Design review of a minibinder against an archaeal oxidoreductase subunit

A phenylalanine, set between a glutamate and a tyrosine on a helix, marked the site on the target, an archaeal NAD(P)H-dependent oxidoreductase subunit E, possibly a single domain of it. The binder had 64 residues, and each round altered the best design so far, the incumbent. All structures and effects on binding were computational judgments, not measurements.

Target: MSLPEEENRFLDTVLEKASRLDSPILFILHQLQERYGMIKPEHADHVSARLGIPLVRLHAAAEFYEHFTLERRGRYIIRLCRGIVCHGKGSLPILEALKERLGIEDGETTEDGMVTLETASCIGQCDGAPAMMINDVVYRDLTVEGAIAIIDDILKEGGA

Starting binder: SAARRRREMRRRMIELMQYIDNEGIFALAEFLFQYKQGKISLEELYEKNLEYGERMKREKEAAQ

This is the structural model for those sequences.
């Protein structure tokens, strides 16, 4: 699958710079993580083809890089806002309810590896406080019950 | 707690990354693969990562 033109240009720049380094794969992985927030499979495929590195090895390296640069992360990553505005509007009871429902602490991942719970000082949703994100989806004006219902839906889908 | 220990080990590994070359990345990825196959525990994974990283740091500093 071809990449968008912007991504192709970025990768060309990164690969050019990497060709002059002792540790090109580490540099490439770092640049991709920095630019896109993760090491996307399609980017790993591109690098594999360009450098002649077996795809399995590069995928393993990328997976390692992500694992060791972040706490072990689930398929669903909850980021609950804990900023001053969200705190004043009741994010703490929501956090406690999520911890109890998931059986984990802030910064941890469920035993089945499906859900990671995180807090952030600001997720840019102060107008909709209390707010959280699950992956790229924003949930605003949360109540304890609303937050639990969202999590229950995710757990049913993941557990089915 | 185990989660706190894992965060500390991860932080140390980030510091050690400057000593990890391409072969090192592949070696560390092999440890992760072994963990995913159930051949080693999560704790062993973090220990192997740190042991490898600390060795690479010592070797690079000795070569300077």
């Amino acid at each position: 699958m071809s990449l968008p033109e912007e991504e192709n240009r970025f990768l060309d720049t990164v690969l050019e710079k990497a060709s002059r380094l002792d540790s090109p794969i580490l540099f490439i992985l770092h640049q991709l993580q920095e630019r896109y927030g993760m090491i996307k499979p399609e980017h790993a495929d591109h690098v594999s083809a360009r450098l002649g590195i077996p795809l399995v090895r590069l995928h393993a390296a990328a997976e390692f890089y992500e694992h060791f640069t972040l706490e072990r992360r689930g398929r669903y990553i909850i980021r609950l806002c804990r900023g001053i505005v969200c705190h004043g509007k009741g994010s703490l009871p929501i956090l406690e309810a999520l911890k109890e429902r998931l059986g984990i602490e802030d910064g941890e991942t469920t035993e089945d590896g499906m859900v990671t719970l995180e807090t952030a000082s600001c997720i840019g949703q102060c107008d909709g406080a209390p707010a959280m994100m699950i992956n790229d989806v924003v949930y605003r004006d949360l109540t304890v019950e609303g937050a639990i219902a969202i999590i229950d839906d995710i757990l049913k889908e993941g557990g089915a | 707690s185990a989660a706190r220990r894992r965060r500390e080990m991860r932080r140390r590994m980030i510091e050690l990354m400057q000593y990890i070359d391409n072969e090192g990345i592949f070696a560390l990825a092999e440890f992760l693969f072994q963990y995913k196959q159930g051949k080693i525990s999560l704790e062993e994974l973090y220990e192997k990562n740190l042991e490898y990283g600390e060795r690479m740091k010592r070797e690079k500093e000795a070569a300077q």

Round 1. The replacements were I to V at position 14 and I to L at position 25, and the predicted advantage in binding went to the variant. The start had no reliable placement on the target. Now L25, in binder helix 2, lay against target I25, L26, A61 and F64, while V14 in helix 1 grazed target F68. Leucine plausibly suited this nonpolar patch, though neither replacement was tested alone. Both were kept.

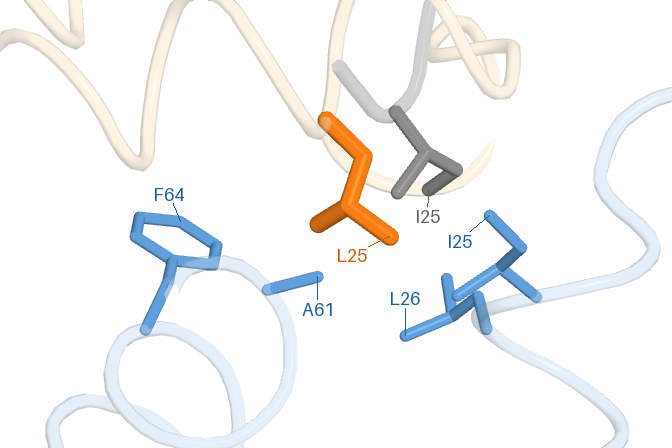
I to L at position 25 near target I25, L26, A61 and F64, with the old side chain gray, the new one orange and target residues blue. The close-ups each come from a single predicted structure, whose polar contacts are dashed; the text goes by what most predictions agree on, which may be fewer bonds.

Round 2. With M to F at position 17, L to Y at 32 and N to S at 49, predicted recognition of the target was far better. Binder F17 kept methionine's contacts with target L26 and F64 and added Y65. Binder Y32 met target E63, F64 and H67 as leucine had, and position 49 in helix 3 stayed marginal. Binder V14 settled against target F68 and T69, and binder Y46 hydrogen-bonded to target H67, although binder R10 lost a hydrogen bond and K60 a salt bridge. The new rings may have fitted this aromatic surface better. All three were carried forward.

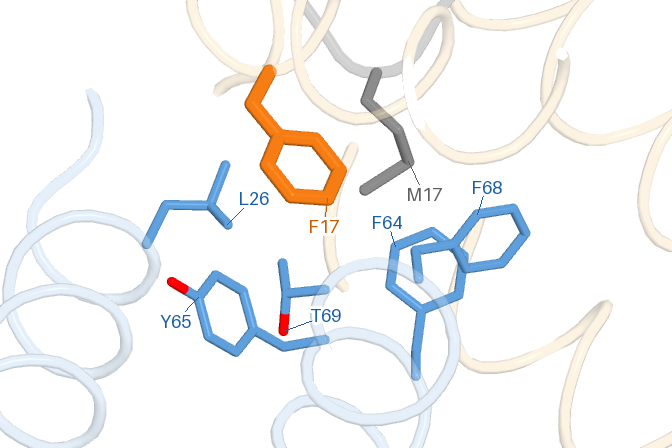
M to F at position 17 near target L26, F64, Y65, F68 and T69.

Round 3. The verdict on R to G at position 10 and L to H at 25 was greatly reduced predicted binding. No dependable complex emerged. Glycine removed the side chain resting on target F68 and could have loosened helix 1, while histidine brought polarity into the patch around target A61. The incumbent stayed.

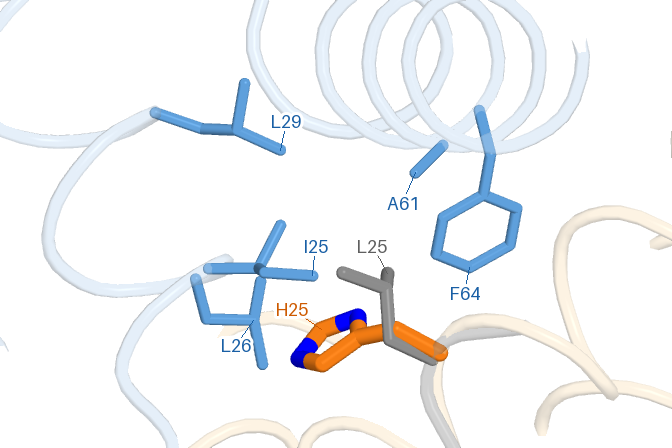
L to H at position 25, overlaid on the earlier pose, near target I25, L26, A61 and F64.

Round 4. As a result of F to L at position 26 and L to H at 42, much predicted affinity was lost. Binder F26 had spanned target I25, I53 and R57, but leucine reached only R57. Binder H42 hydrogen-bonded to target H67 while binder Y46 lost that bond, so the exchange probably offered little to offset the thinner packing. Neither was kept.

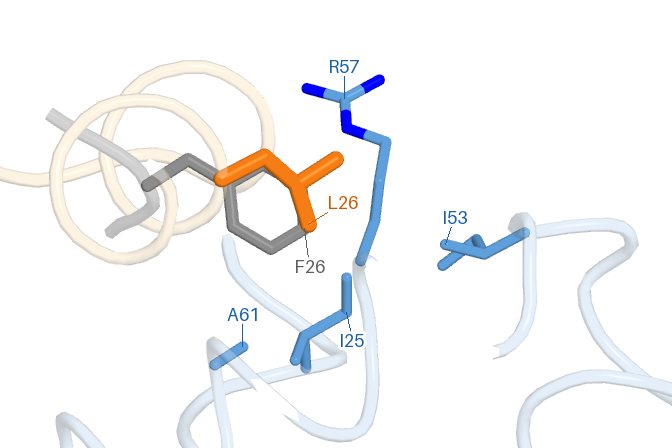
F to L at position 26 near target I25, I53, R57 and A61.

Round 5. Against Y to Q at position 32 and S to Y at 49, the incumbent held a large predicted advantage. The variant could not be placed with confidence. Glutamine removed the ring beside target E63, F64 and H67, and tyrosine may have crowded a spot where serine only brushed target F64 and F68.

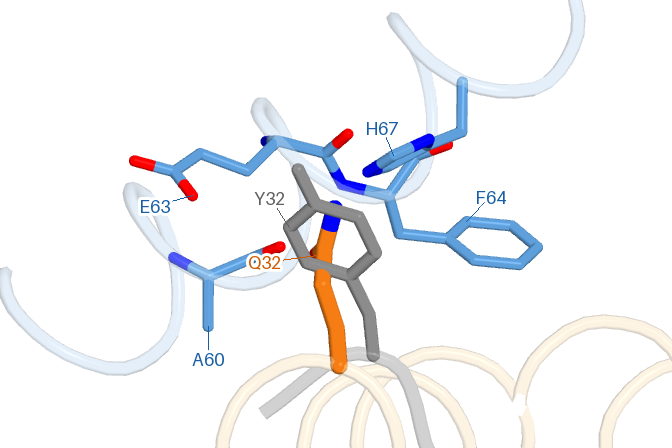
Y to Q at position 32 near target A60, E63, F64 and H67.

Round 6. With N to T at position 22 and Y to Q at 32, modelled recognition was far poorer. Binder N22 had nestled against target P24 and I25, hydrogen-bonding to the I25 backbone, whereas threonine merely skimmed that region. Binder Q32 no longer reached target H67, and binder V14 slipped off target F68. Both ends of the interface seemed weakened, and the incumbent remained.

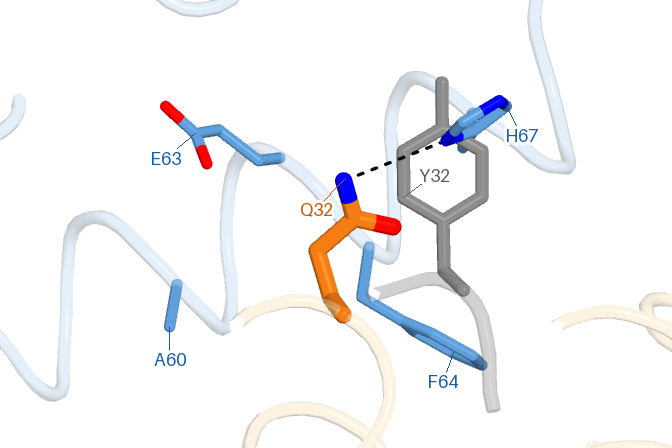
Y to Q at position 32 beside target A60, E63, F64 and H67.

Round 7. The verdict on L to M at position 25 and L to A at 28 was reduced predicted binding. Leucine's firm seat at 25 became light contact with target L29, A61, F64 and Y65, suggesting that flexible methionine filled the patch less well. Binder A28 still met target F64, but binder I20 lost its backbone hydrogen bond to target S23. Despite new packing elsewhere, the pair was dropped.

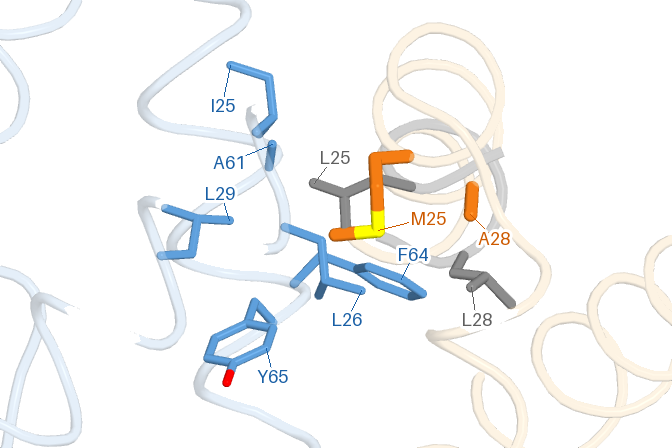
L to M at position 25 and L to A at 28 near target I25, L26, A61 and F64.

Round 8. As a result of R to F at position 6, F to L at 26 and L to E at 28, predicted affinity fell sharply. No credible arrangement was found. Binder R6 had made no lasting contact, so the likelier causes were the missing ring at 26 and a charge where leucine had covered target F64. None was retained.

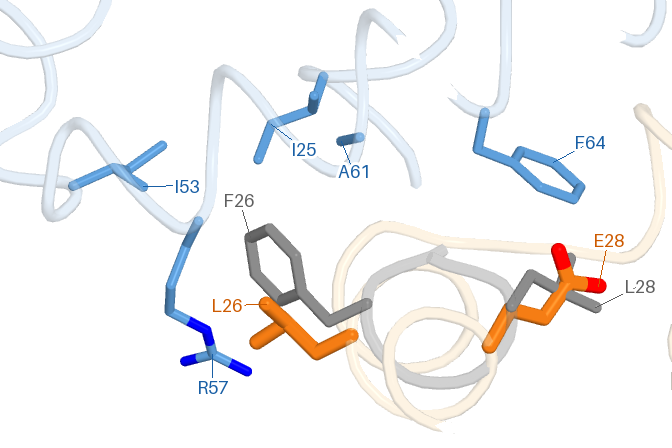
F to L at position 26 and L to E at 28, overlaid on the earlier pose, near target I25, I53, R57 and F64.

Round 9. Against D to F at position 21, F to M at 26 and Y to E at 32, the predicted advantage lay heavily with the incumbent. The variant docked differently. Binder F21, in a loop, and M26 found no steady partner, while binder E32 touched target L55 and hydrogen-bonded to its backbone. Losing both rings probably undermined the original placement, where glutamate would also have faced target E63.

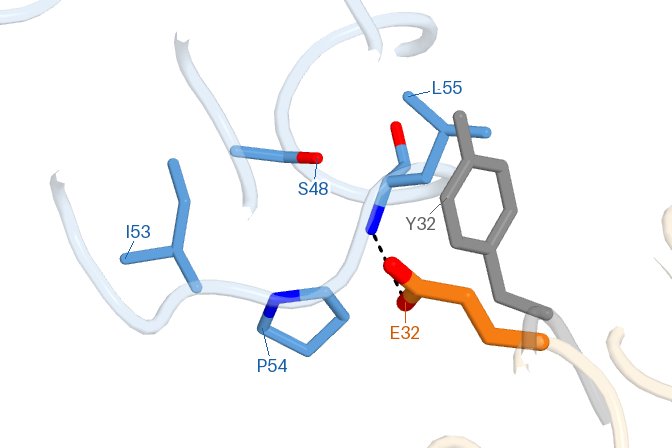
Y to E at position 32, with the old binder overlaid on the new pose, near target S48, I53, P54 and L55.

Round 10. With A to E at position 27 and F to L at 33, predicted recognition was better. Neither old residue had held a steady contact, nor did binder E27, but binder L33 rested on target A60. That small nonpolar addition was the visible explanation, though a contribution from glutamate could not be excluded. The variant became the incumbent.

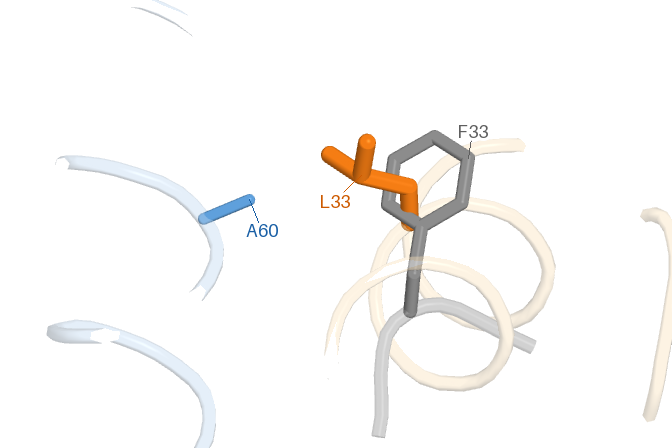
F to L at position 33 near target A60.

Round 11. The verdict on R to K at positions 6 and 10 and A to D at 29 was much weaker predicted binding. The complex became uncertain. Binder R6 had only grazed target G103, and R10 had leaned on target F68. Both lysines preserved charge, so suspicion fell on aspartate, placed where alanine had fitted against target A60 and A61. All were discarded.

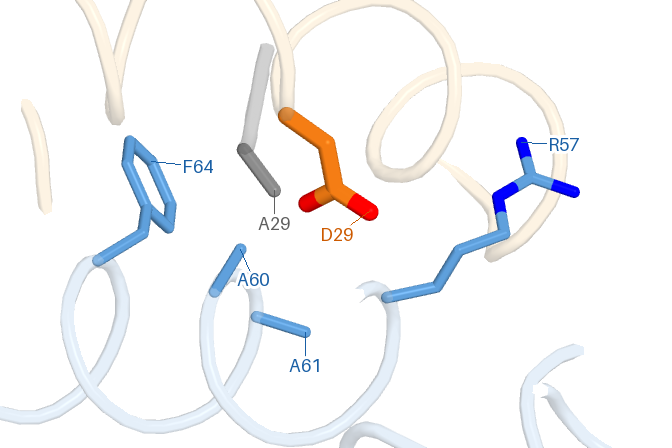
A to D at position 29, overlaid on the earlier pose, near target R57, A60, A61 and F64.

Round 12. As a result of L to A at position 25 and Y to W at 46, a great deal of predicted affinity was lost. Alanine fell short of target A61 and F64, while tryptophan kept target F68 but gave up H67 and its hydrogen bond. Binder V14, A29 and L33 also lost packing. A new salt bridge from binder R4 to target E105 apparently could not compensate, and the incumbent stood.

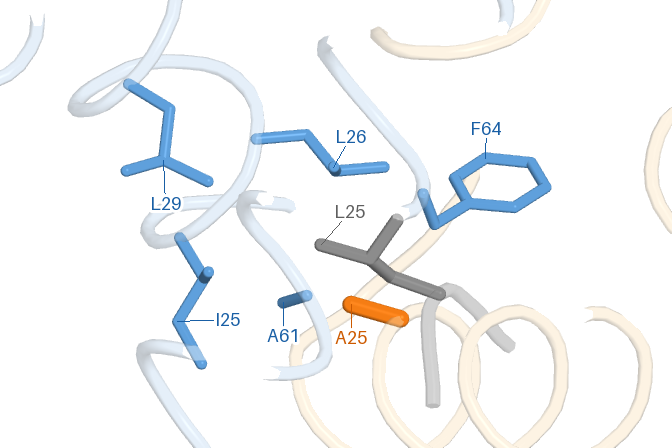
L to A at position 25 near target I25, L26, L29, A61 and F64.

Round 13. Against F to M at position 17 and N to G at 22, the incumbent had the predicted advantage. Methionine preserved the ring's partners and added target T69, so the contacts showed no loss there. Glycine surrendered the packing on target P24 and I25 and the backbone hydrogen bond, the more evident cost.

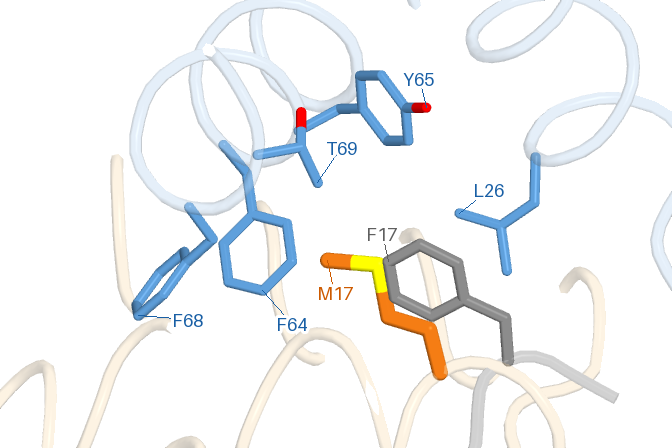
F to M at position 17 near target L26, F64, Y65, F68 and T69.

Round 14. With A to Q at position 3 and N to Y at 22, modelled recognition was poorer. Binder Q3 turned a glancing contact into packing on target E108 and a hydrogen bond to the target T109 backbone. Binder Y22 lay on target I25 and I53 without asparagine's hydrogen bond, and its bulk may have displaced helix 2, since binder L25 left target F64 and binder F26 left target I25. Neither was adopted.

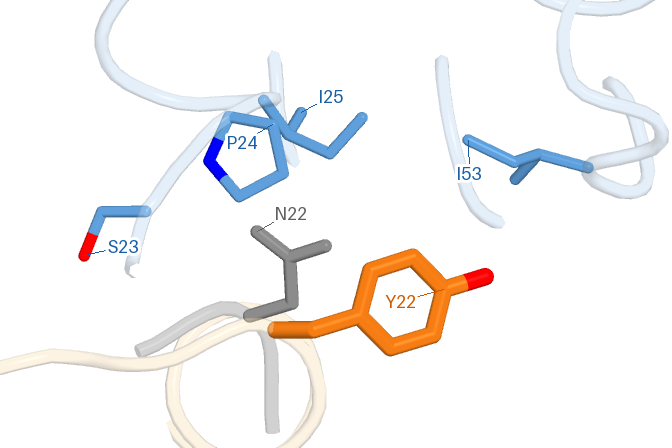
N to Y at position 22 near target S23, P24, I25 and I53.

Round 15. The verdict on F to K at position 17 and Y to I at 32 was severely reduced predicted binding. No trustworthy placement remained. Both rings had flanked target F64; lysine presumably brought an unpaired charge to that surface, and isoleucine offered less reach toward target H67. The incumbent was unchanged.

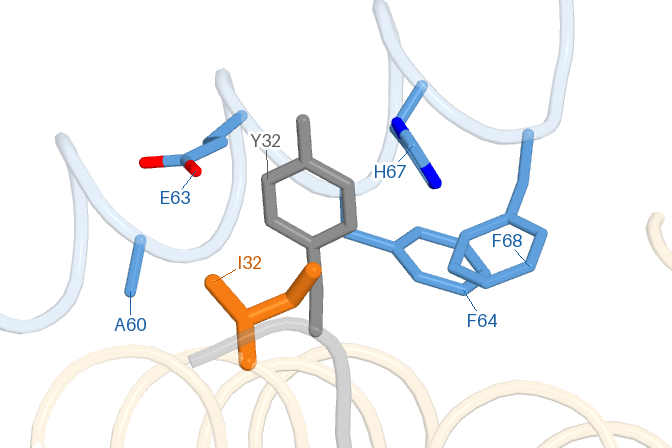
Y to I at position 32 near target A60, E63, F64, H67 and F68.

Round 16. As a result of R to I at position 10, L to Y at 33 and Y to L at 46, predicted affinity declined. Binder I10 added target E71 and binder Y33 added target V56, but binder L46 lost target H67. The salt bridge from binder R7 to target E108 and the hydrogen bond from binder I20 to target S23 also vanished. These polar losses may have outweighed the extra packing, and the replacements were dropped.

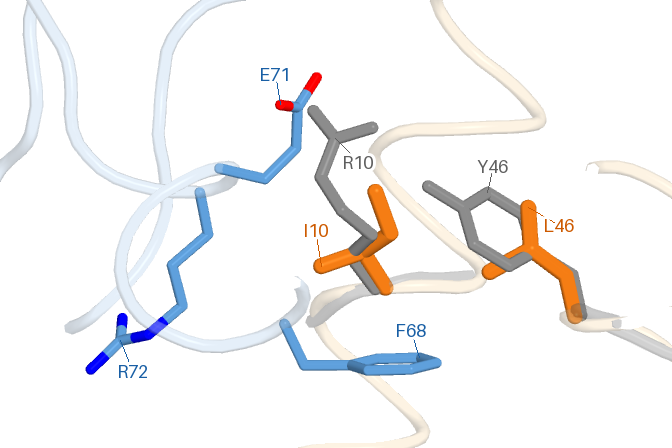
R to I at position 10 and Y to L at 46, with the old binder overlaid on the new pose, near target F68, E71 and R72.

The best design came from round 10 and carried the replacements of rounds 1, 2 and 10. It had a confidently modelled interface and far better predicted binding than the start.

Final binder: SAARRRREMRRRMVELFQYIDNEGLFELAEFYLQYKQGKISLEELYEKSLEYGERMKREKEAAQ

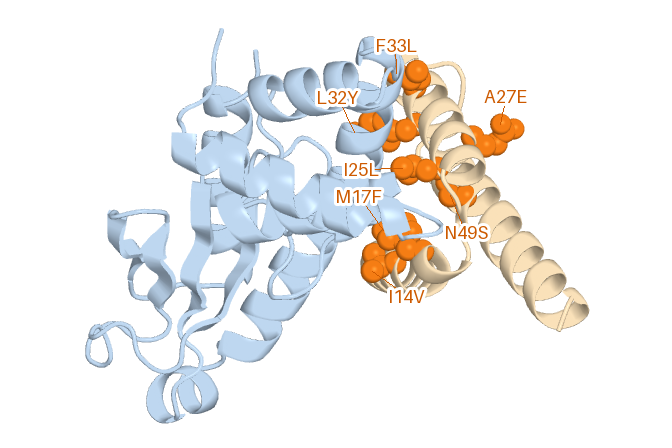
The whole final complex, with the target pale blue, the binder pale orange and side chains differing from the start as orange spheres.

With every replacement tested in company, individual preferences remained inferences. The predictions favored surrounding target F64 with binder F17, L25, L28 and Y32, covering target I25, I53 and R57 with a ring at 26, and meeting target A60 with small A29 and nonpolar L33. Binder R10, M13 and V14 covered target F68. At the edges, they favored asparagine at 22 for the target I25 backbone and tyrosine at 46 for target H67, with binder I20 bonding to target S23 and binder R7 pairing with target E108. They argued against charges at binder positions 17, 28, 29 and 32, smaller or polar side chains at 25, losing the rings at 26 and 32, and trading established hydrogen bonds for extra packing.